# Nanobody mutations against a clostridial protein-glutamate O-methyltransferase

The target is a protein-glutamate O-methyltransferase from Clostridia, possibly a single domain of it.

Target sequence: MDFAEFKEAVYRRFGLYLDGYKEPQLKRRIDSLMALLQVPDYGAYLNLLARDGQQWQRFIDKITINVSEFFRNQEIFVRLEQEILPSLLATFRDLKVWSAGCADGPEPYSVAILLAELAPGGRHQILATDIDPGALAAARRGVYGERALQAVTPTRLNRYFRREGDHFYLQEQIKGMVDFRQHDLLKDAYGSGFHLIICRNVVIYFTADTQNDLYRRFYQALAPGGVFFIGATENLFQYRELGFEKIAPWFYRRPAGTS

Starting nanobody, numbered sequentially like the target: QVQLVESGGGLVQAGDSLRLACAASGITLSDAAIGWFRQAPGKEREYIARIRADDGATYYADSVKGRYTISRDNAKNTAYLQMNSLKPEDTANYYCAAFVFPNLKSNSPWNDYWGQGTQVTVSS

Computed backbone of the complex, before any changes:
């Protein structure tokens, strides 16, 4: 069984669509995990995944990006705080935010903290989605270690977290601002009316054609005047063709007058 | 059509309790995030309590934490705000809201629904 046959079998047996991912990177991650587990071939690995739910969860965790860091890329989050969110608040007042590929929650919770500080009386709604139900369960708990909190200032740490040993518990005030849903970026619908969509460090694992399809769907999901926020290592070269305005590095706006 | 109707407001003395109700029709509150807001004349709107849609977790502003309790009765399709130890600074018009997230199996939009408000006046 070659890797192409393995991907087809994973879809057929488990309903997980792998053809949208960049194959060299996906294959490297899967081969690494098989080597660690001393599994000799893809056929044997399929049988293991079918019979062992713990190994299925390890597989899902390995192929998805479960990045767990608050205010990831501090400079970019400073721009979000100082320029992008204030502009959106001036236009829309109450923000509808989508954190697409939220992992175990630091990204949507970072936005919640910023909104709690910038507009504490606002009725902001943050939808956070991921394909991995284990990551979503962890995100709902909101318990983090020091590694995830390296970019959190001491003031915010004292205000929004309660420390018990090596664990930091996010306060209920912030957890209550975010709603979590399972969502497959490749197969599921995107909704509409979002003022800010964040999709960072996720699309880089998909093919260029898949990325373009996702970007078109994100554009349509934005309200006119809404902003699309991408990862630090990403570049939306085709933003003009898609109809976006580039308003800052890593930030793209659907123009206000579009329907 | 969708309606949110607040009730239970009125004039009370400092230290009293009140229970506000928000009865919904046209939507199912268990599928929505529910919020209570208040606004005094000439002041900014204040978001004071919320029930998260996905698991029912609750949130409170520091100004009311420990004194107010938000709850939901799914059988009656009604949200409540229990307000204890009321102070003159709690005087405001109180609004409930329901926030219905997009259906991620279709291209549905966000829908926000507001009640008309109910006045709470706390005399010293």
């Amino acid at each position: 069984m070659d890797f192409a046959e393995f991907k087809e079998a994973v879809y057929r047996r488990f309903g997980l669509y792998l053809d949208g991912y960049k194959e060299p990177q996906l294959k490297r991650r899967i081969d690494s995990l098989m080597a660690l587990l001393q599994v000799p071939d893809y056929g044997a690995y399929l049988n293991l995944l079918a019979r062992d739910g713990q190994q299925w969860q390890r597989f899902i965790d390995k192929i998805t990006i479960n990045v767990s860091e608050f205010f990831r890329n501090q400079e970019i989050f400073v721009r979000l705080e100082q320029e992008i969110l204030p502009s959106l608040l001036a236009t829309f007042r109450d923000l509808k935010v989508w954190s697409a590929g939220c992992a175990d929650g630091p990204e949507p919770y970072s936005v919640a903290i910023l909104l709690a500080e910038l507009a504490p009386g606002g009725r902001h709604q943050i939808l956070a989605t991921d394909i991995d139900p284990g990551a979503l369960a962890a995100a709902r708990r909101g318990v983090y270690g020091e590694r995830a909190l390296q970019a959190v200032t001491p003031t915010r740490l004292n205000r929004y977290f309660r420390r018990e040993g090596d664990h930091f518990y996010l306060q209920e005030q912030i957890k209550g601002m975010v709603d979590f849903r399972q969502h497959d970026l490749l197969k599921d619908a995107y909704g509409s009316g979002f003022h800010l969509i964040i999709c960072r460090n996720v699309v880089i694992y998909f093919t260029a054609d898949t990325q373009n399809d996702l970007y078109r769907r994100f554009y349509q999901a934005l309200a006119p005047g809404g902003v699309f926020f991408i990862g630090a290592t990403e570049n939306l070269f085709q933003y003009r063709e898609l109809g976006f305005e580039k308003i800052a590095p890593w930030f793209y706006r659907r123009p206000a007058g579009t329907s | 059509q969708v309606q949110l109707v607040e009730s239970g407001g009125g004039l009370v003395q400092a230290g009293d309790s009140l229970r506000l109700a928000c009865a919904a029709s046209g939507i199912t509150l268990s599928d929505a995030a529910i919020g209570w807001f208040r606004q005094a004349p000439g002041k900014e709107r204040e978001y004071i309590a919320r029930i998260r849609a996905d698991d029912g977790a609750t949130y409170y502003a520091d100004s009311v934490k420990g004194r107010y309790t938000i709850s939901r009765d799914n059988a009656k399709n009604t949200a409540y705000l229990q307000m204890n130890s009321l102070k003159p600074e709690d005087t405001a018009n109180y609004y409930c809201a329901a926030f219905v997230f997009p259906n991620l199996k279709s291209n549905s939009p966000w829908n926000d629904y507001w009640g008309q408000g109910t006045q709470v006046t706390v005399s010293s």

All structures here are computer models, and all binding effects are predicted from them rather than measured.

## Glutamate in place of Ala53, leucine in place of Tyr59, histidine in place of Pro102

In the starting nanobody, the first reference, the Ala53 backbone hydrogen-bonds to target Asp179, Tyr59 lies against target Glu172, Gln173 and Gly176, and Pro102 rests on target Phe194. Introducing these three mutations is predicted to lower binding. The design has no reliable pose, and no single mutation can be blamed.

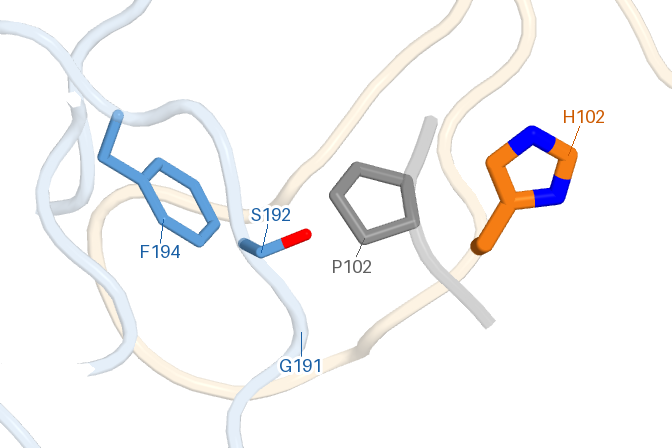
Histidine in place of Pro102, overlaid on the reference pose near Gly191, Ser192 and Phe194, with the old side chain gray, the new one orange and target residues blue. In every panel, a dashed line is a polar contact in that particular model; the text follows the consensus of the predictions, so the two can differ.

## Tryptophan in place of Leu104

Leu104, in the binder's CDR3, packs against target Leu127, His183 and Tyr190 and shares a backbone hydrogen bond with Ala189. The model indicates improved binding with tryptophan, and this design becomes the reference. The indole keeps those contacts and adds packing against target Trp98, Asp188 and Ala189. Its broad ring probably covers this partly aromatic patch more fully.

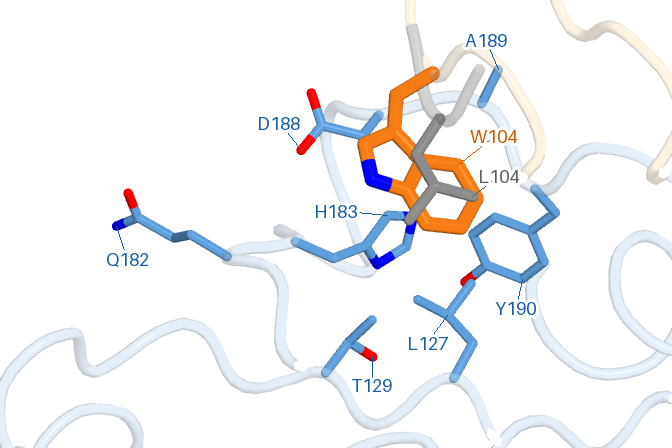
Tryptophan in place of Leu104, with target Leu127, Thr129, His183 and Tyr190.

## Lysine in place of Arg50 and Arg52, alanine in place of Ser108

In CDR2, Arg50 hydrogen-bonds to target Gln125 and Gly176 and forms a salt bridge with Asp179. Arg52 lies against target Asp179 and the like-charged Arg140, while binder Ser108 grazes target Gly191 and Ser192. Swapped into the reference, the three mutations boost predicted binding, and all are carried forward.

Lys50 retains the Gly176 bond and the salt bridge, and Ala108 remains peripheral. Lys52 hydrogen-bonds to the target's Val178 backbone and no longer crowds Arg140. Reduced repulsion may contribute, although no mutation is isolated.

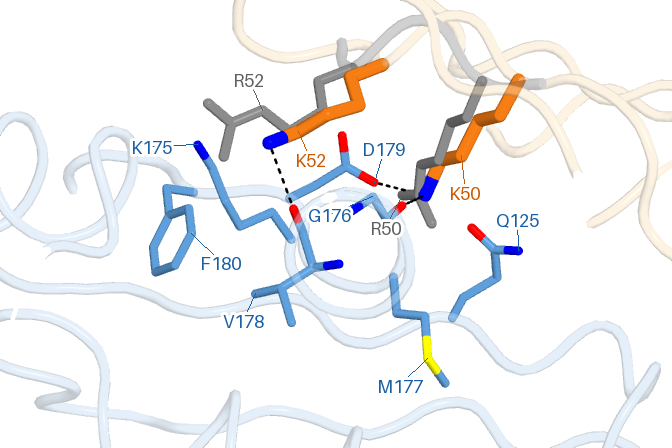
Lysine in place of Arg50 and Arg52, with target Gln125, Gly176, Val178 and Asp179.

## Glycine in place of Phe99

Phe99, in CDR3, leans on target Gln125. The glycine variant is predicted to be a much stronger binder and becomes the reference. Gly99 only brushes target Arg123, but binder Tyr47 and the Ala33 backbone now hydrogen-bond to that arginine, while Lys50 loses its salt bridge. Removing the ring plausibly lets Arg123 settle against the nanobody.

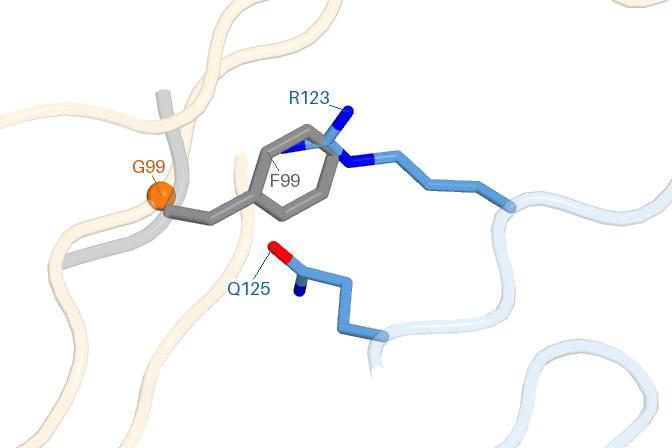
Glycine in place of Phe99, with target Arg123 and Gln125.

## Alanine in place of Gly99

Binder Gly99 makes only glancing contact with target Arg123. Introducing alanine is expected to lower binding, so glycine stays. The methyl group meets target Gln125, as phenylalanine did, and the bond from binder Tyr47 to Arg123 disappears. Salt bridges gained from binder Lys50 to Asp179 and binder Asp112 to Lys96 do not compensate. Even a small side chain seems to disturb the fit around Arg123.

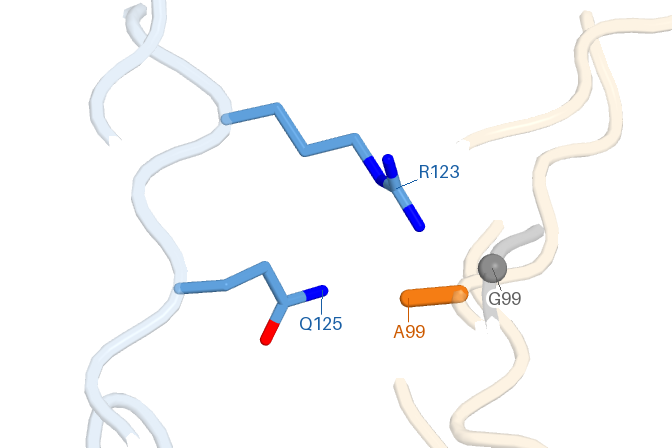
Alanine in place of Gly99, with target Arg123 and Gln125.

## Tyrosine in place of Lys50

Binder Lys50 lies against target Gly176 and hydrogen-bonds to its backbone. With tyrosine, the model indicates severely impaired binding, and lysine is retained. No dependable pose emerges. A rigid, neutral ring may be unable to reach the backbone carbonyl as the flexible, cationic lysine and arginine do.

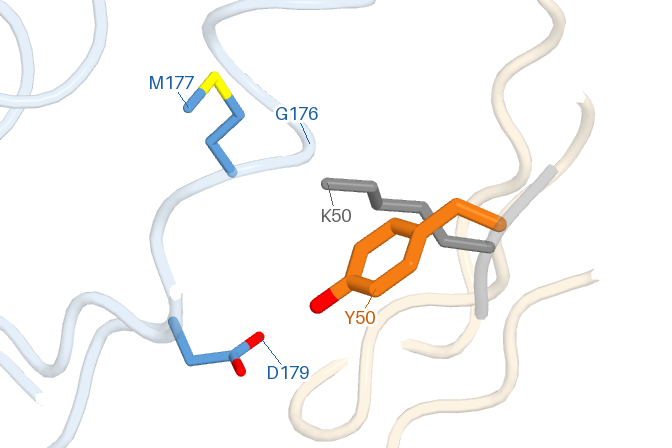
Tyrosine in place of Lys50, with target Gly176, Met177 and Asp179.

## Arginine in place of Asp54

Asp54, in CDR2, forms a salt bridge with target Arg140 and hydrogen-bonds to Asp179 and the Phe180 backbone. Swapped into the reference, arginine sharply impairs predicted binding and is discarded. The complex cannot be modelled with confidence. Charge reversal presumably turns attraction to Arg140 into repulsion, outweighing any benefit from the nearby Asp179.

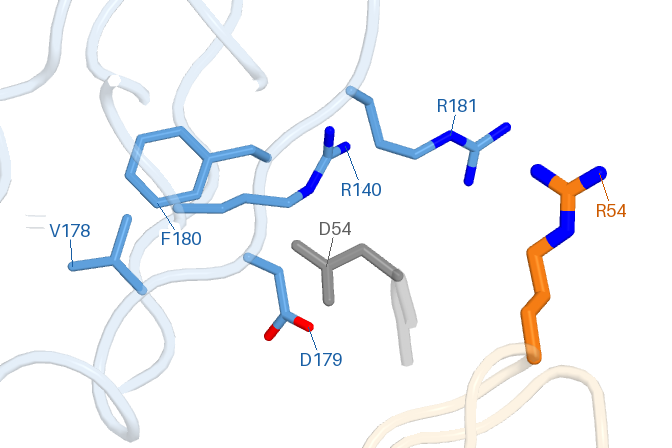
Arginine in place of Asp54, overlaid on the reference pose near target Arg140, Asp179 and Phe180.

## Leucine in place of Asn107

Asn107, in CDR3, hydrogen-bonds to the backbone of target Tyr190 and Gly191, and its own backbone bonds to Ser192. The leucine variant is predicted to be a far weaker binder than the reference, which stands. Its placement is uncertain. Leucine is similar in size but lacks the amide, so the lost side-chain hydrogen bonds are the likely cause.

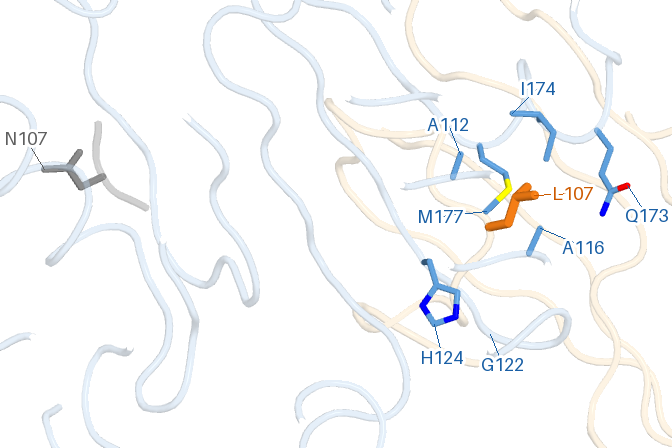
Leucine in place of Asn107, overlaid on the reference pose, with target Gly122, His124, Gln173 and Met177 among the residues drawn.

## Glutamate in place of Tyr59, aspartate in place of Asn107 and Trp110

Binder Tyr59 covers target Glu172, Lys175 and Gly176, Asn107 bonds to the target's Tyr190–Ser192 loop, and Trp110 packs against target Lys96, Gln125, Leu127 and Phe194. Introducing the three acids is predicted to lower binding greatly, and none is kept. No credible pose remains. Lost aromatic packing and the cost of burying charge could both contribute, but the effects cannot be separated.

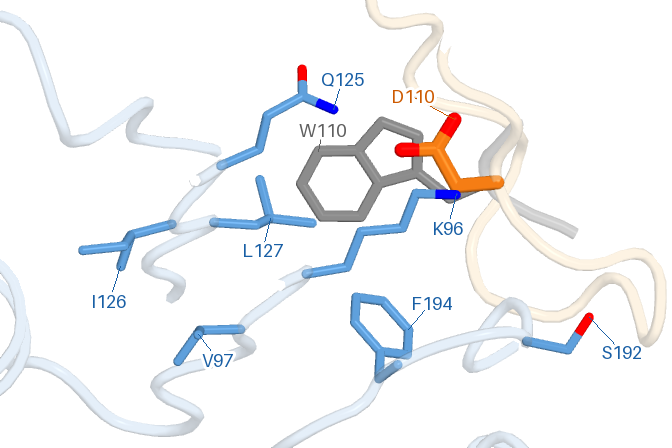
Aspartate in place of Trp110, overlaid on the reference pose near target Lys96, Gln125, Leu127 and Phe194.

## Glutamate in place of Lys52, threonine in place of Ser106, glutamine in place of Asp112

Binder Lys52 touches target Gly176 and Asp179 and bonds to the Val178 backbone, while Ser106 skims target Ala189 and Gly191. Binder Asp112 forms a salt bridge with target Arg123 and a hydrogen bond with Gln125. The model indicates heavily impaired binding for this combination, leaving the reference unchanged. The pose is unreliable. Two charged contacts change at once, so this design cannot assign the loss.

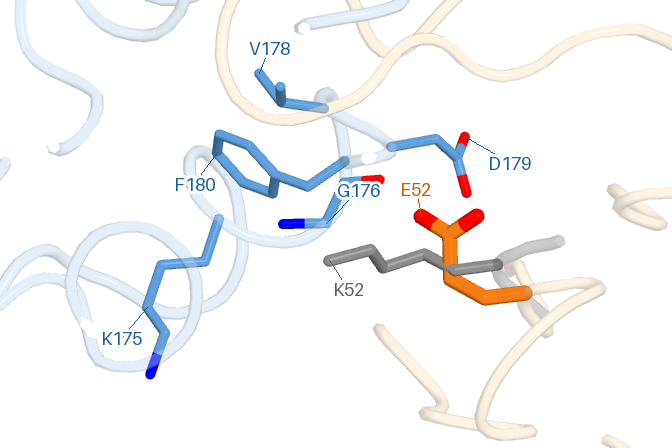
Glutamate in place of Lys52, overlaid on the reference pose near target Gly176, Val178 and Asp179.

## Glutamine in place of Asp112

This design isolates the mutation at Asp112, the CDR3 partner of target Arg123 and Gln125. Swapped into the reference, glutamine greatly impairs predicted binding and is dropped. Again there is no trustworthy pose. The longer, neutral amide cannot form a salt bridge, which suggests that Arg123 needs its countercharge. This mutation could by itself explain the preceding result.

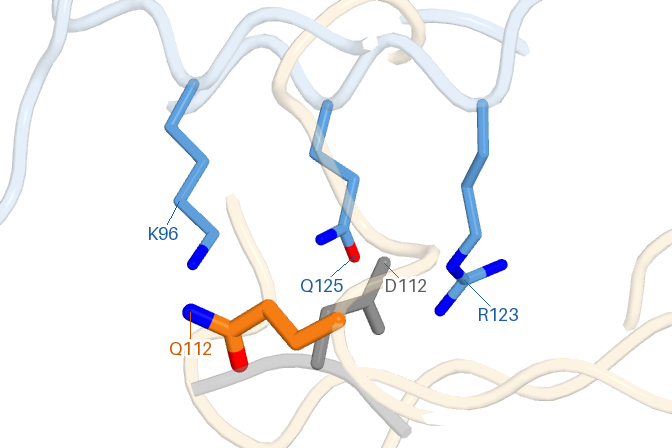
Glutamine in place of Asp112, overlaid on the reference pose near target Lys96, Arg123 and Gln125.

## Threonine in place of Lys52

Binder Lys52 reaches past target Gly176 and Asp179 to the Val178 backbone. The threonine variant is expected to be a much weaker binder, so lysine stays. The model finds no convincing arrangement. Threonine probably lacks both the reach and the positive charge that lysine and arginine offer beside Asp179.

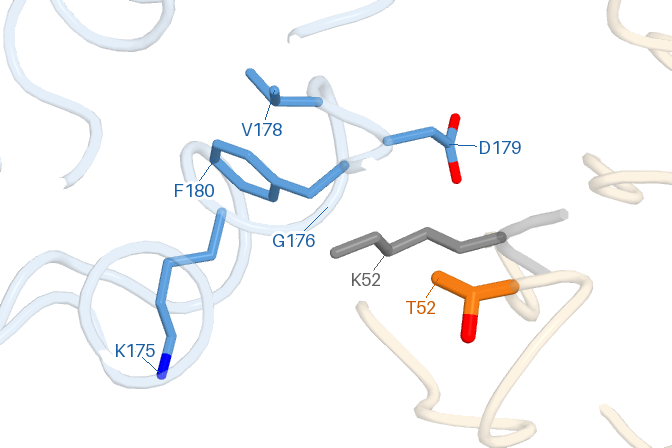
Threonine in place of Lys52, with target Gly176, Val178 and Asp179.

## Serine in place of Lys105

Lys105, in CDR3, makes only marginal contact with target Ala189. Introducing serine is predicted to leave binding essentially intact, and the reference is kept. Serine is equally peripheral, although binder Trp104 regains packing against Ala189. This side chain appears to contribute little.

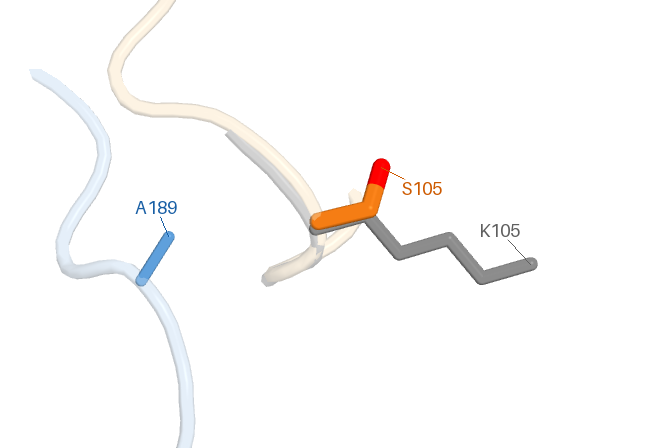
Serine in place of Lys105, with target Ala189.

## Methionine in place of Lys50, threonine in place of Pro102, phenylalanine in place of Trp110

Binder Lys50 bonds to target Gly176, Pro102 rests on target Leu127, Gly191 and Phe194, and Trp110 spans target Lys96, Gln125, Leu127 and Phe194. The model indicates strongly impaired binding for these mutations together, and none is adopted. No pose is well supported. The design gives up a charged hydrogen-bond donor, a loop constraint and some aromatic surface, any of which might matter.

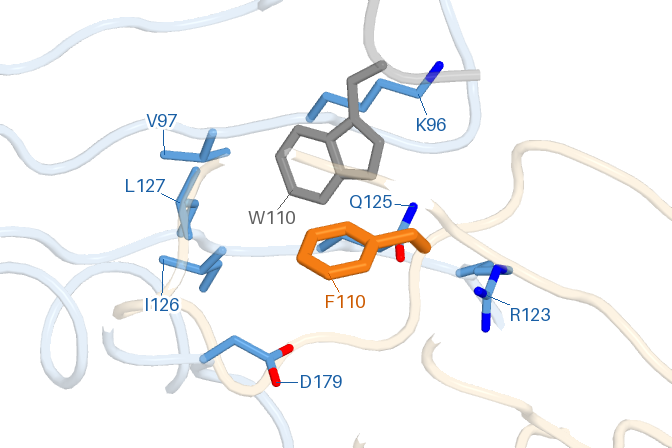
Phenylalanine in place of Trp110, overlaid on the reference pose near target Lys96, Gln125 and Leu127.

## What the target asks of a binder

The best design carries lysine in place of Arg50 and Arg52, glycine in place of Phe99, tryptophan in place of Leu104 and alanine in place of Ser108. Its interface is modelled with confidence, and its predicted binding far exceeds that of the starting nanobody.

Final sequence: QVQLVESGGGLVQAGDSLRLACAASGITLSDAAIGWFRQAPGKEREYIAKIKADDGATYYADSVKGRYTISRDNAKNTAYLQMNSLKPEDTANYYCAAGVFPNWKSNAPWNDYWGQGTQVTVSS

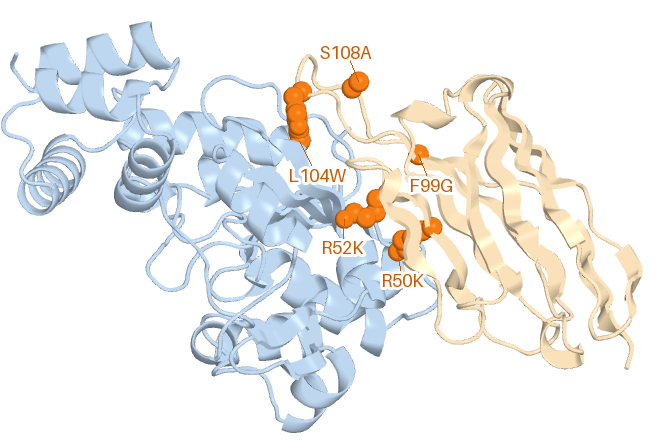
The final complex, with the target pale blue, the binder pale orange and side chains that differ from the start as orange spheres.

The predictions favor room and a countercharge for target Arg123, supplied by binder Gly99 and Asp112, with Tyr47 adding a hydrogen bond. Along target Gly176 to Phe180, they favor long, cationic side chains at binder positions 50 and 52, with Asp54 facing target Arg140. In CDR3, they favor a large aromatic at 104, against target Trp98, Leu127, His183 and Tyr190, and an amide at 107 for the adjacent target backbone. Binder Tyr59, Pro102 and Trp110 pack extensively and seem worth keeping, although none is varied alone. Position 105 tolerates serine.

The models argue against a side chain at binder position 99, a neutral residue at 112, positive charge at 54, a ring at 50, a short side chain at 52 and a nonpolar one at 107.